A binder for this site on pyridoxamine 5'-phosphate oxidase from Micrococcales had to cover exposed nonpolar side chains on a short helix and a neighbouring strand, while accommodating the charged residues around them. The variants ranked here came from a helical minibinder of 63 residues, which faced the site with its second and third helices.

Target sequence: MSTAGMIEISEDECLKLLRAFEFGRIAFRIADALEVFPVNYHADGRHITFRTAPGTKLAGVLLADDVVFEIDHIGEREAWSVVAHGRARRLESSSELEQAEQLPIRPLVPSVKREFVRIELSRVSGRRFHRGPQPDPAAEPLVDSTD

Starting binder: SVRAALREVRRRLERVMGAYGEPRLAAEMLKAFQELGREGVSADFLLLLLEEFLDWYERRKAQ

Predicted starting complex, target first:
Amino acid sequence: MSTAGMIEISEDECLKLLRAFEFGRIAFRIADALEVFPVNYHADGRHITFRTAPGTKLAGVLLADDVVFEIDHIGEREAWSVVAHGRARRLESSSELEQAEQLPIRPLVPSVKREFVRIELSRVSGRRFHRGPQPDPAAEPLVDSTD
Amino acid sequence: SVRAALREVRRRLERVMGAYGEPRLAAEMLKAFQELGREGVSADFLLLLLEEFLDWYERRKAQ
Repeated sequence: MSTAGMIEISEDECLKLLRAFEFGRIAFRIADALEVFPVNYHADGRHITFRTAPGTKLAGVLLADDVVFEIDHIGEREAWSVVAHGRARRLESSSELEQAEQLPIRPLVPSVKREFVRIELSRVSGRRFHRGPQPDPAAEPLVDSTD
Repeated sequence: SVRAALREVRRRLERVMGAYGEPRLAAEMLKAFQELGREGVSADFLLLLLEEFLDWYERRKAQ
């Protein structure tokens, strides 16, 4: 029996959701710190590809043992989230870079060329929540009001 | 070489993070750099990542 309005999303559905969206968040721990930043991305199979600038954030994501990738949606009647774990690497071969240049990854701001990072996903899970209306106090007592 | 870069990585991590009393975290970071070296990251890139990490680390400790 599921709790009120909460359902686990199958791995296959989670992967479909990852492919259907293009904006998410990457989090990781490095040393004794937690970091998170938003990215535009492309998902294919069990891979997430995104671009980032050279610098501290690129270094942090590559040095992390495990990275977490998250997407979510909040609608009127439902909300869902997908959380995936994986390991990041920089794309370096000319074949991979040529393929990655064709991916529809939109930058958050106009930018010069960027590094490509790919996350190999190892664990993927998701939750779907029902967002039913709040109980109406006027209807709650089931008091037969005269109107 | 990658081996020479990793020796410098170890030296710098131990010196800098040890100065802040975090030799255990320095060892954890060294393992991360060693893993990147095994994955074929170049010596020059390893040293670039070291500088970026230590810059971040020291700024964070200065807060």

All structures and outcomes were computed, so each verdict came from a predicted interface and none from an experiment. Each mutant was made from, and compared with, the best design so far, called the reference.

## Mutant 1: F33Y

F33Y added a hydroxyl to binder Phe33, which lay in helix 2 against target Leu63. With this change, the binder's hold was predicted to loosen. No reliable pose emerged, but the hydroxyl may have been costly to bury beside a leucine. The starting design remained the reference.

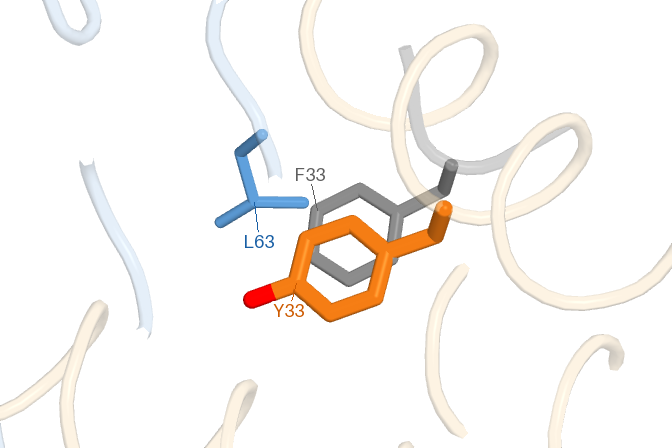
F33Y beside target Leu63, with the old side chain in gray, the new one in orange and the target in blue. Throughout, dashed lines are the polar contacts of just the one model drawn; the discussion ignores those that don't recur across predictions.

## Mutant 2: E52D and W56A

Both changes shortened helix 3 side chains. Binder Glu52 had touched target Gly55, while Trp56 had covered target Ile30, Ala31, Ala33 and Thr56 and hydrogen-bonded to target Glu35. Predicted binding dropped sharply, and the binder could not be placed with confidence. Losing the broad indole ring was the likelier cause, though neither change was tested alone.

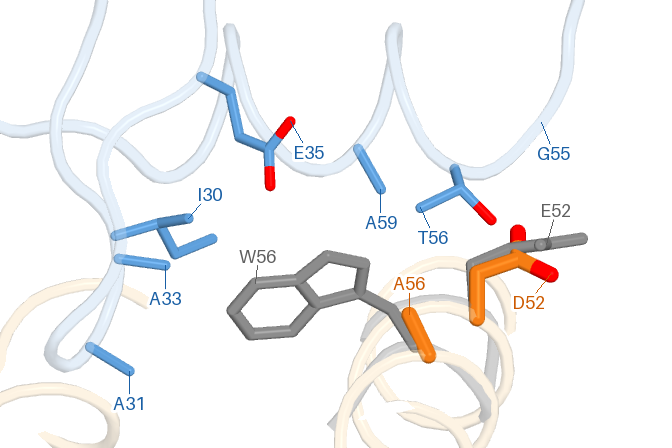
W56A and E52D laid onto the reference pose, near target Ile30, Glu35, Gly55 and Thr56.

## Mutant 3: E22T and F53I

E22T removed a binder loop charge near the like-charged target Asp32, and F53I replaced a helix 3 ring resting on target Ile30, Ala31 and Leu63. The modelled interface was plausibly as stable as before, and the reference stood. Ile53 touched target Ile30, Ala59 and Leu63, but binder Met29 lost target Ile30 and Leu63, and binder Trp56 lost its hydrogen bond. Reduced repulsion may have offset poorer packing, or both changes may have mattered little.

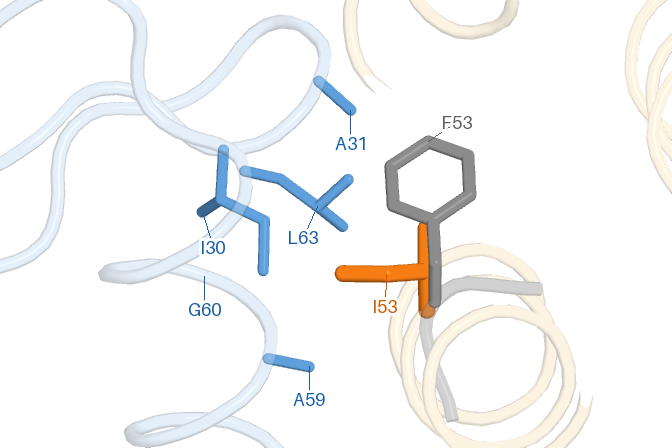
F53I among target Ile30, Ala31, Ala59, Gly60 and Leu63.

## Mutant 4: M29F and R60H

Binder Met29, in helix 2, had lain across target Ile30, Ala31 and Leu63. Arg60, in helix 3, had formed a salt bridge with target Asp32 and touched target Ala33. With M29F and R60H made, binding was expected to be far poorer, and no dependable pose was found. A rigid ring may have crowded the methionine's space, and histidine probably could not keep the salt bridge, but the effects were not separated.

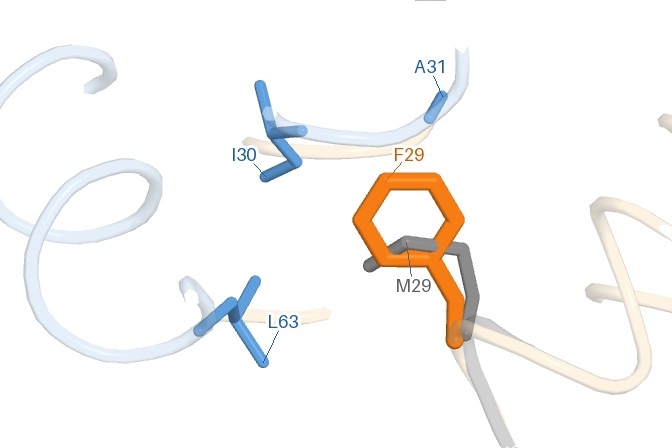
M29F superimposed on the reference pose, with target Ile30, Ala31 and Leu63.

## Mutant 5: F53L

F53L put leucine where the binder's ring met target Ile30, Ala31 and Leu63. In a word, the prediction was neutral, and the change was not kept. Leu53 still reached target Ile30 and Leu63, although binder Leu25 lost target Asp32 and binder Met29 lost target Ala31. A sizeable aliphatic side chain apparently could stand in for the ring.

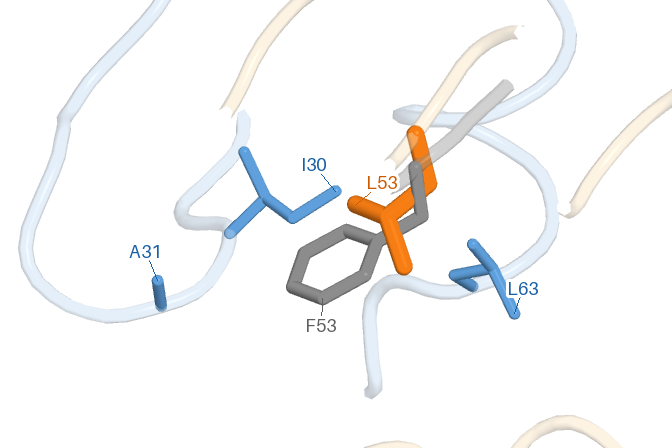
F53L against target Ile30, Ala31 and Leu63.

## Mutant 6: L30F and W56A

L30F enlarged a helix 2 residue with no consistent target contact, and W56A removed the indole from target Ile30, Ala31, Ala33, Glu35 and Thr56. With both present, the computed hold loosened greatly, leaving the pose uncertain. Sharing W56A with mutant 2 pointed to the tryptophan, although Phe30 might also have disturbed the binder's fold.

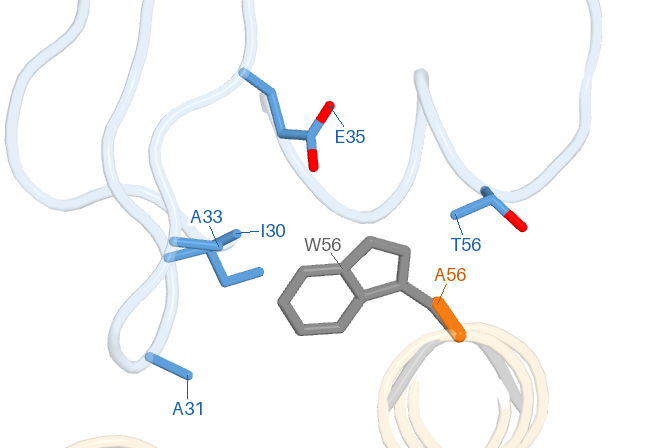
W56A laid onto the reference pose, beside target Ile30, Ala31, Ala33, Glu35 and Thr56.

## Mutant 7: E52W

E52W placed a large aromatic group in helix 3, where binder Glu52 had touched only target Gly55. Predicted binding rose, and this mutant became the reference. Trp52 spread over target Pro54, Gly55, Thr56 and Ala59, where a loop entered the short helix. Glycine leaves the backbone exposed, which probably gave the flat ring a good surface to lie on.

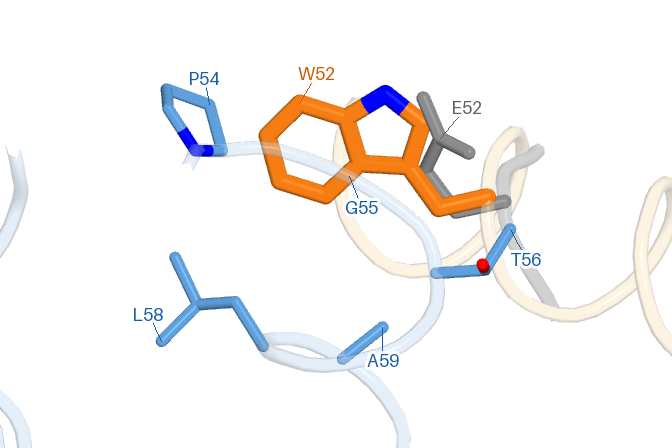
E52W with target Pro54, Gly55, Thr56, Leu58 and Ala59.

## Mutant 8: A32V and F45Y

A32V enlarged a helix 2 residue touching target Leu63, and F45Y added a hydroxyl to a helix 3 ring lying on target Leu62 and Arg90. The predicted interface was plausibly much less stable. Without a trustworthy pose, contacts could not explain this; crowding by valine and burial of the hydroxyl were both possible.

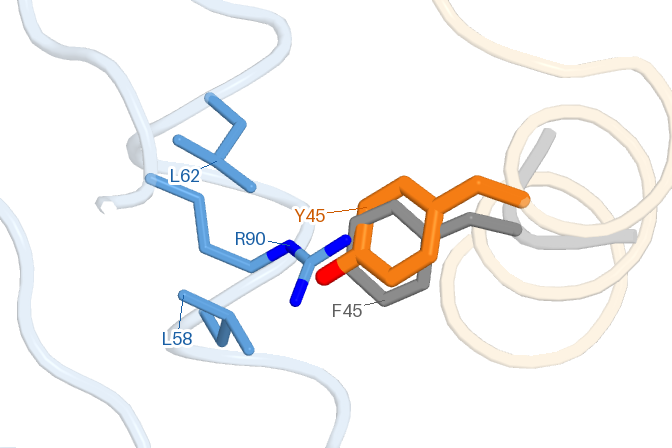
F45Y near target Leu58, Leu62 and Arg90.

## Mutant 9: M29Q and W52E

M29Q made the binder's contact with target Ile30, Ala31 and Leu63 polar, while W52E took the indole off target Pro54, Gly55, Thr56 and Ala59. Binding was predicted to be poorer, so Met29 and Trp52 stayed. Gln29 only grazed target Ala31 and Leu63, and Glu52 kept just target Gly55. Undoing mutant 7 could have accounted for the decline, leaving the glutamine's share unknown.

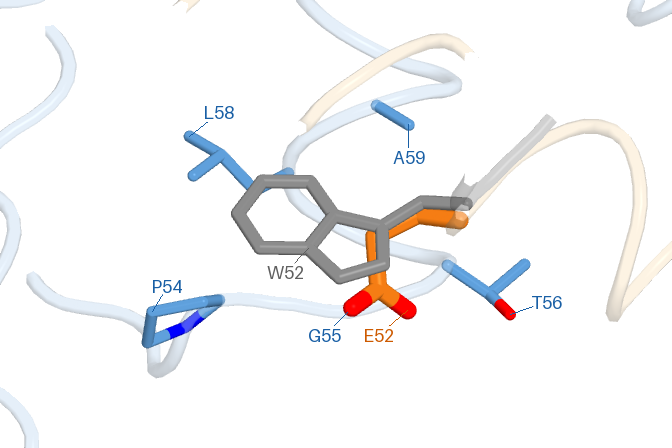
W52E beside target Pro54, Gly55, Thr56 and Ala59.

## Mutant 10: F53V

F53V shrank the binder side chain facing target Ile30, Ala31 and Leu63. The computed verdict, in a word, was worse. Val53 made only glancing contact with target Ile30, Ala59 and Leu63, while binder Met29 lost target Leu63 and binder Trp52 lost target Thr56. Valine seemed too short for a space that leucine and isoleucine had filled adequately.

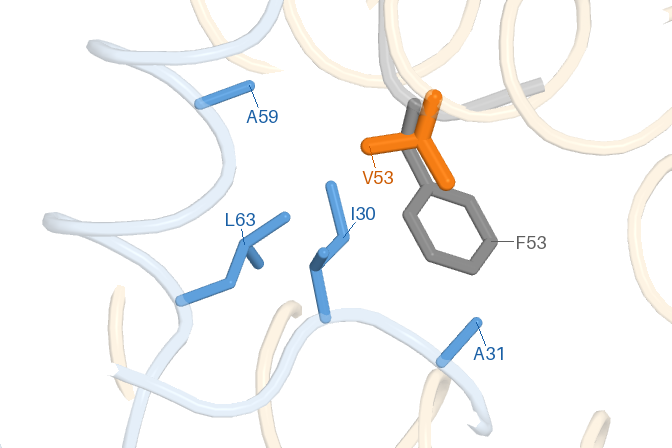
F53V among target Ile30, Ala31, Ala59 and Leu63.

## Mutant 11: E22Q and A32S

E22Q neutralised the binder loop charge near target Asp32, and A32S added a hydroxyl to the alanine on target Leu63. Provided both were present, the hold was predicted to tighten, and they joined Trp52 in the reference. Gln22 made no lasting contact, whereas Ser32 stayed against target Leu63 and hydrogen-bonded to its backbone. Binder Leu36 also regained contact with target Leu62. Relief of repulsion, the new bond or both may have helped.

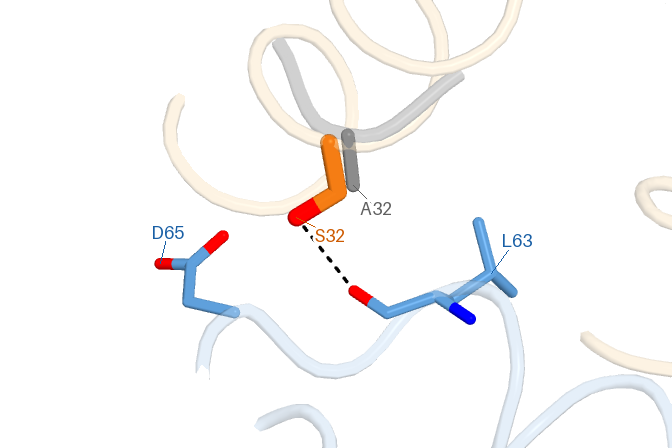
A32S next to target Leu63 and Asp65.

## Mutant 12: L25R and F53M

L25R put a charge in helix 2 where leucine had touched target Ala31 and Asp32. F53M substituted a flexible chain for the ring on target Ile30, Ala31 and Leu63. Computed binding fell steeply, with no well-defined pose. Either change could have weakened the nonpolar packing, and any attraction between the arginine and target Asp32 apparently did not compensate.

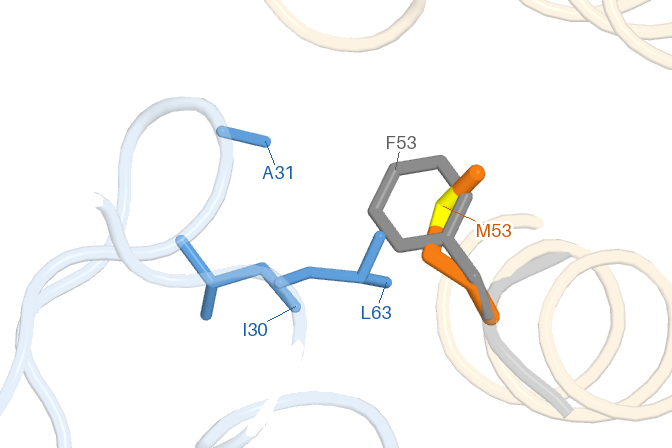
F53M overlaid on the reference pose, with target Ile30, Ala31 and Leu63.

## Mutant 13: E39F

E39F replaced the helix 2 glutamate that formed a salt bridge with target Arg87. The modelled interface was plausibly less stable afterwards. Phe39 merely brushed that arginine, suggesting that a useful charge pair had been traded for very little packing.

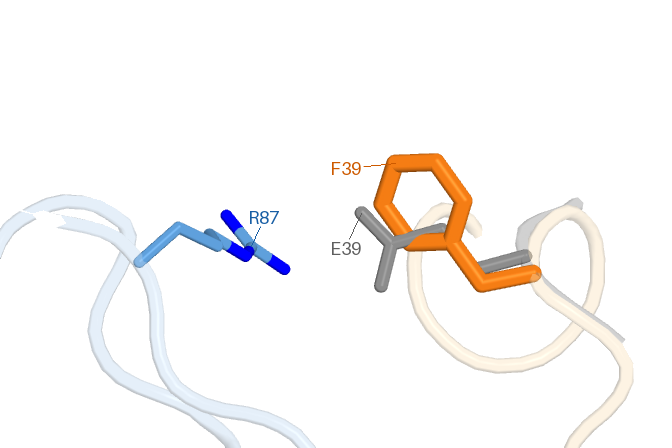
E39F beside target Arg87.

## Mutant 14: W56V

W56V put a small branched residue where binder Trp56 covered target Ile30, Ala31, Ala33 and Thr56. With this change alone, binding was expected to be much poorer, and no pose was convincing. The reference already lacked the hydrogen bond to target Glu35, so the tryptophan's value probably lay in spanning the target's strand and helix.

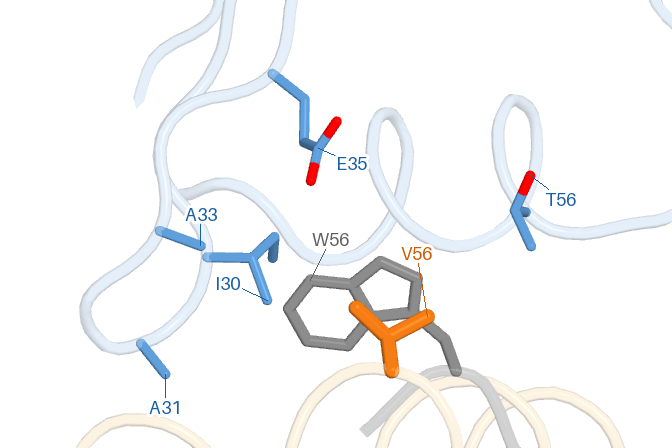
W56V near target Ile30, Ala31, Ala33, Glu35 and Thr56.

## Mutant 15: L36Q

L36Q introduced an amide in helix 2, where binder Leu36 sat on target Leu62 and Leu63. Summed up in a word, the prediction was worse. Gln36 touched target Leu62 and hydrogen-bonded to its backbone, but lost target Leu63. The bond presumably did not repay the lost packing and the cost of stripping water from the amide.

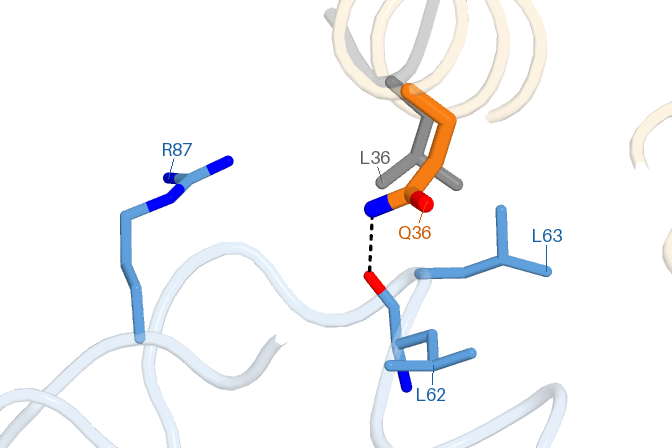
L36Q with target Leu62, Leu63 and Arg87.

## Mutant 16: E35R

E35R reversed the charge of the binder's own Glu35, a helix 2 residue in faint contact with target Arg87. With arginine present, the predicted hold tightened, and the change was carried forward. Arg35 hydrogen-bonded to the backbone of target Leu62, Leu63 and Ala64 and formed a salt bridge with target Asp65. Binder Gln22 also gained a hydrogen bond to target Asp32. Carbonyls at the end of a helix accept hydrogen bonds readily, and capping them, together with the salt bridge, probably outweighed lying against the like-charged target Arg87.

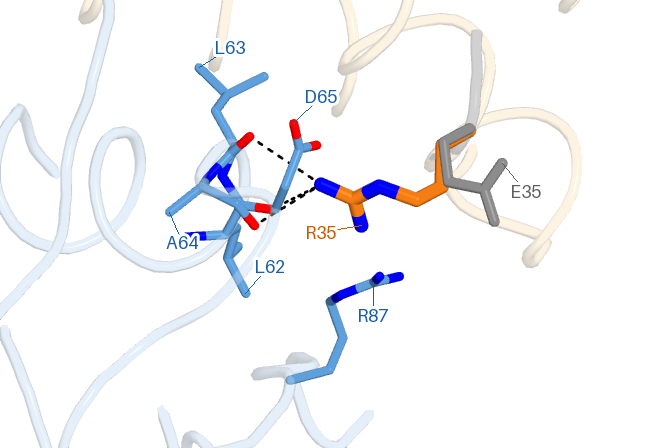
E35R among target Leu62, Leu63, Ala64, Asp65 and Arg87.

## Mutant 17: F53Y

F53Y added a hydroxyl to the binder ring set among target Ile30, Ala31 and Leu63. Predicted binding dropped by a wide margin. Tyr53 kept target Ile30 and Leu63, but both it and binder Trp56 lost target Ala31. These modest losses hardly explained so large a fall; the hydroxyl may have been unwelcome in tight, nonpolar surroundings.

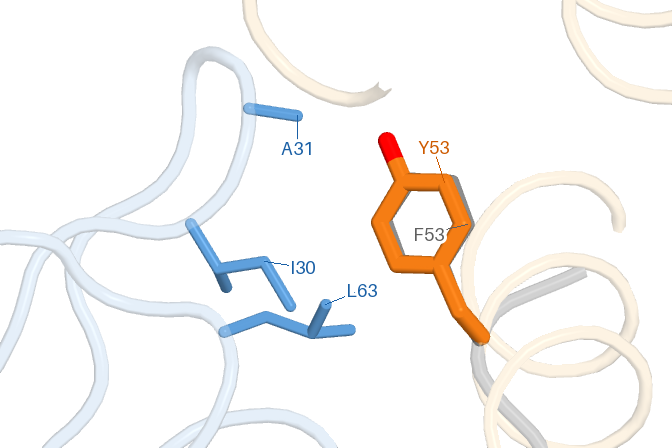
F53Y against target Ile30, Ala31 and Leu63.

## Mutant 18: F45Q and W56N

F45Q and W56N replaced helix 3 rings with amides. Binder Phe45 had rested on target Leu62 and Arg90, and Trp56 on target Ile30, Ala31, Ala33 and Thr56. The computed interface was plausibly far less stable. Gln45 hydrogen-bonded to target Arg90, Asn56 retained only target Thr56, and binder Arg60 lost target Ala33. Reduced nonpolar coverage was the likely reason, consistent with mutant 14, though the part played by F45Q was unresolved.

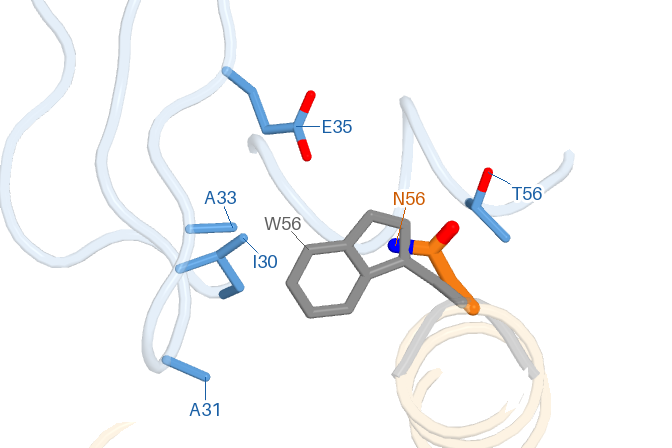
W56N beside target Ile30, Ala31, Ala33, Glu35 and Thr56.

## The resulting design

Mutant 16 was the best overall, carrying E22Q, A32S, E35R and E52W. It ranked far above the start, with a confidently predicted interface.

Final binder: SVRAALREVRRRLERVMGAYGQPRLAAEMLKSFQRLGREGVSADFLLLLLEWFLDWYERRKAQ

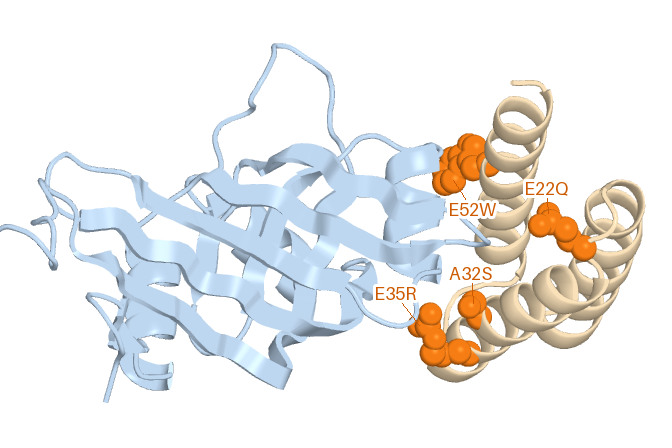
The whole final complex, with the target in pale blue, the binder in pale orange and side chains that differ from the start as orange spheres.

The predictions favored a nonpolar centre over target Ile30, Ala31, Leu62 and Leu63. On the binder, this meant tryptophan at 56, phenylalanine or leucine at 53, phenylalanine at 33 and leucine at 36, with another tryptophan at 52 extending over target Pro54 and Gly55. Binder Leu25, Met29 and Phe45 also lined the interface and seemed worth keeping, though none was changed alone.

At the rim, the predictions favored matched polar groups: binder Arg35 at the end of the target helix and beside target Asp65, binder Glu39 opposite target Arg87, and binder Gln22 and Ser32, which were introduced together. They argued against small residues at binder position 56, valine at 53, tyrosine at 33 or 53, an amide at 36, and trading the salt bridge at 39 for an aromatic ring.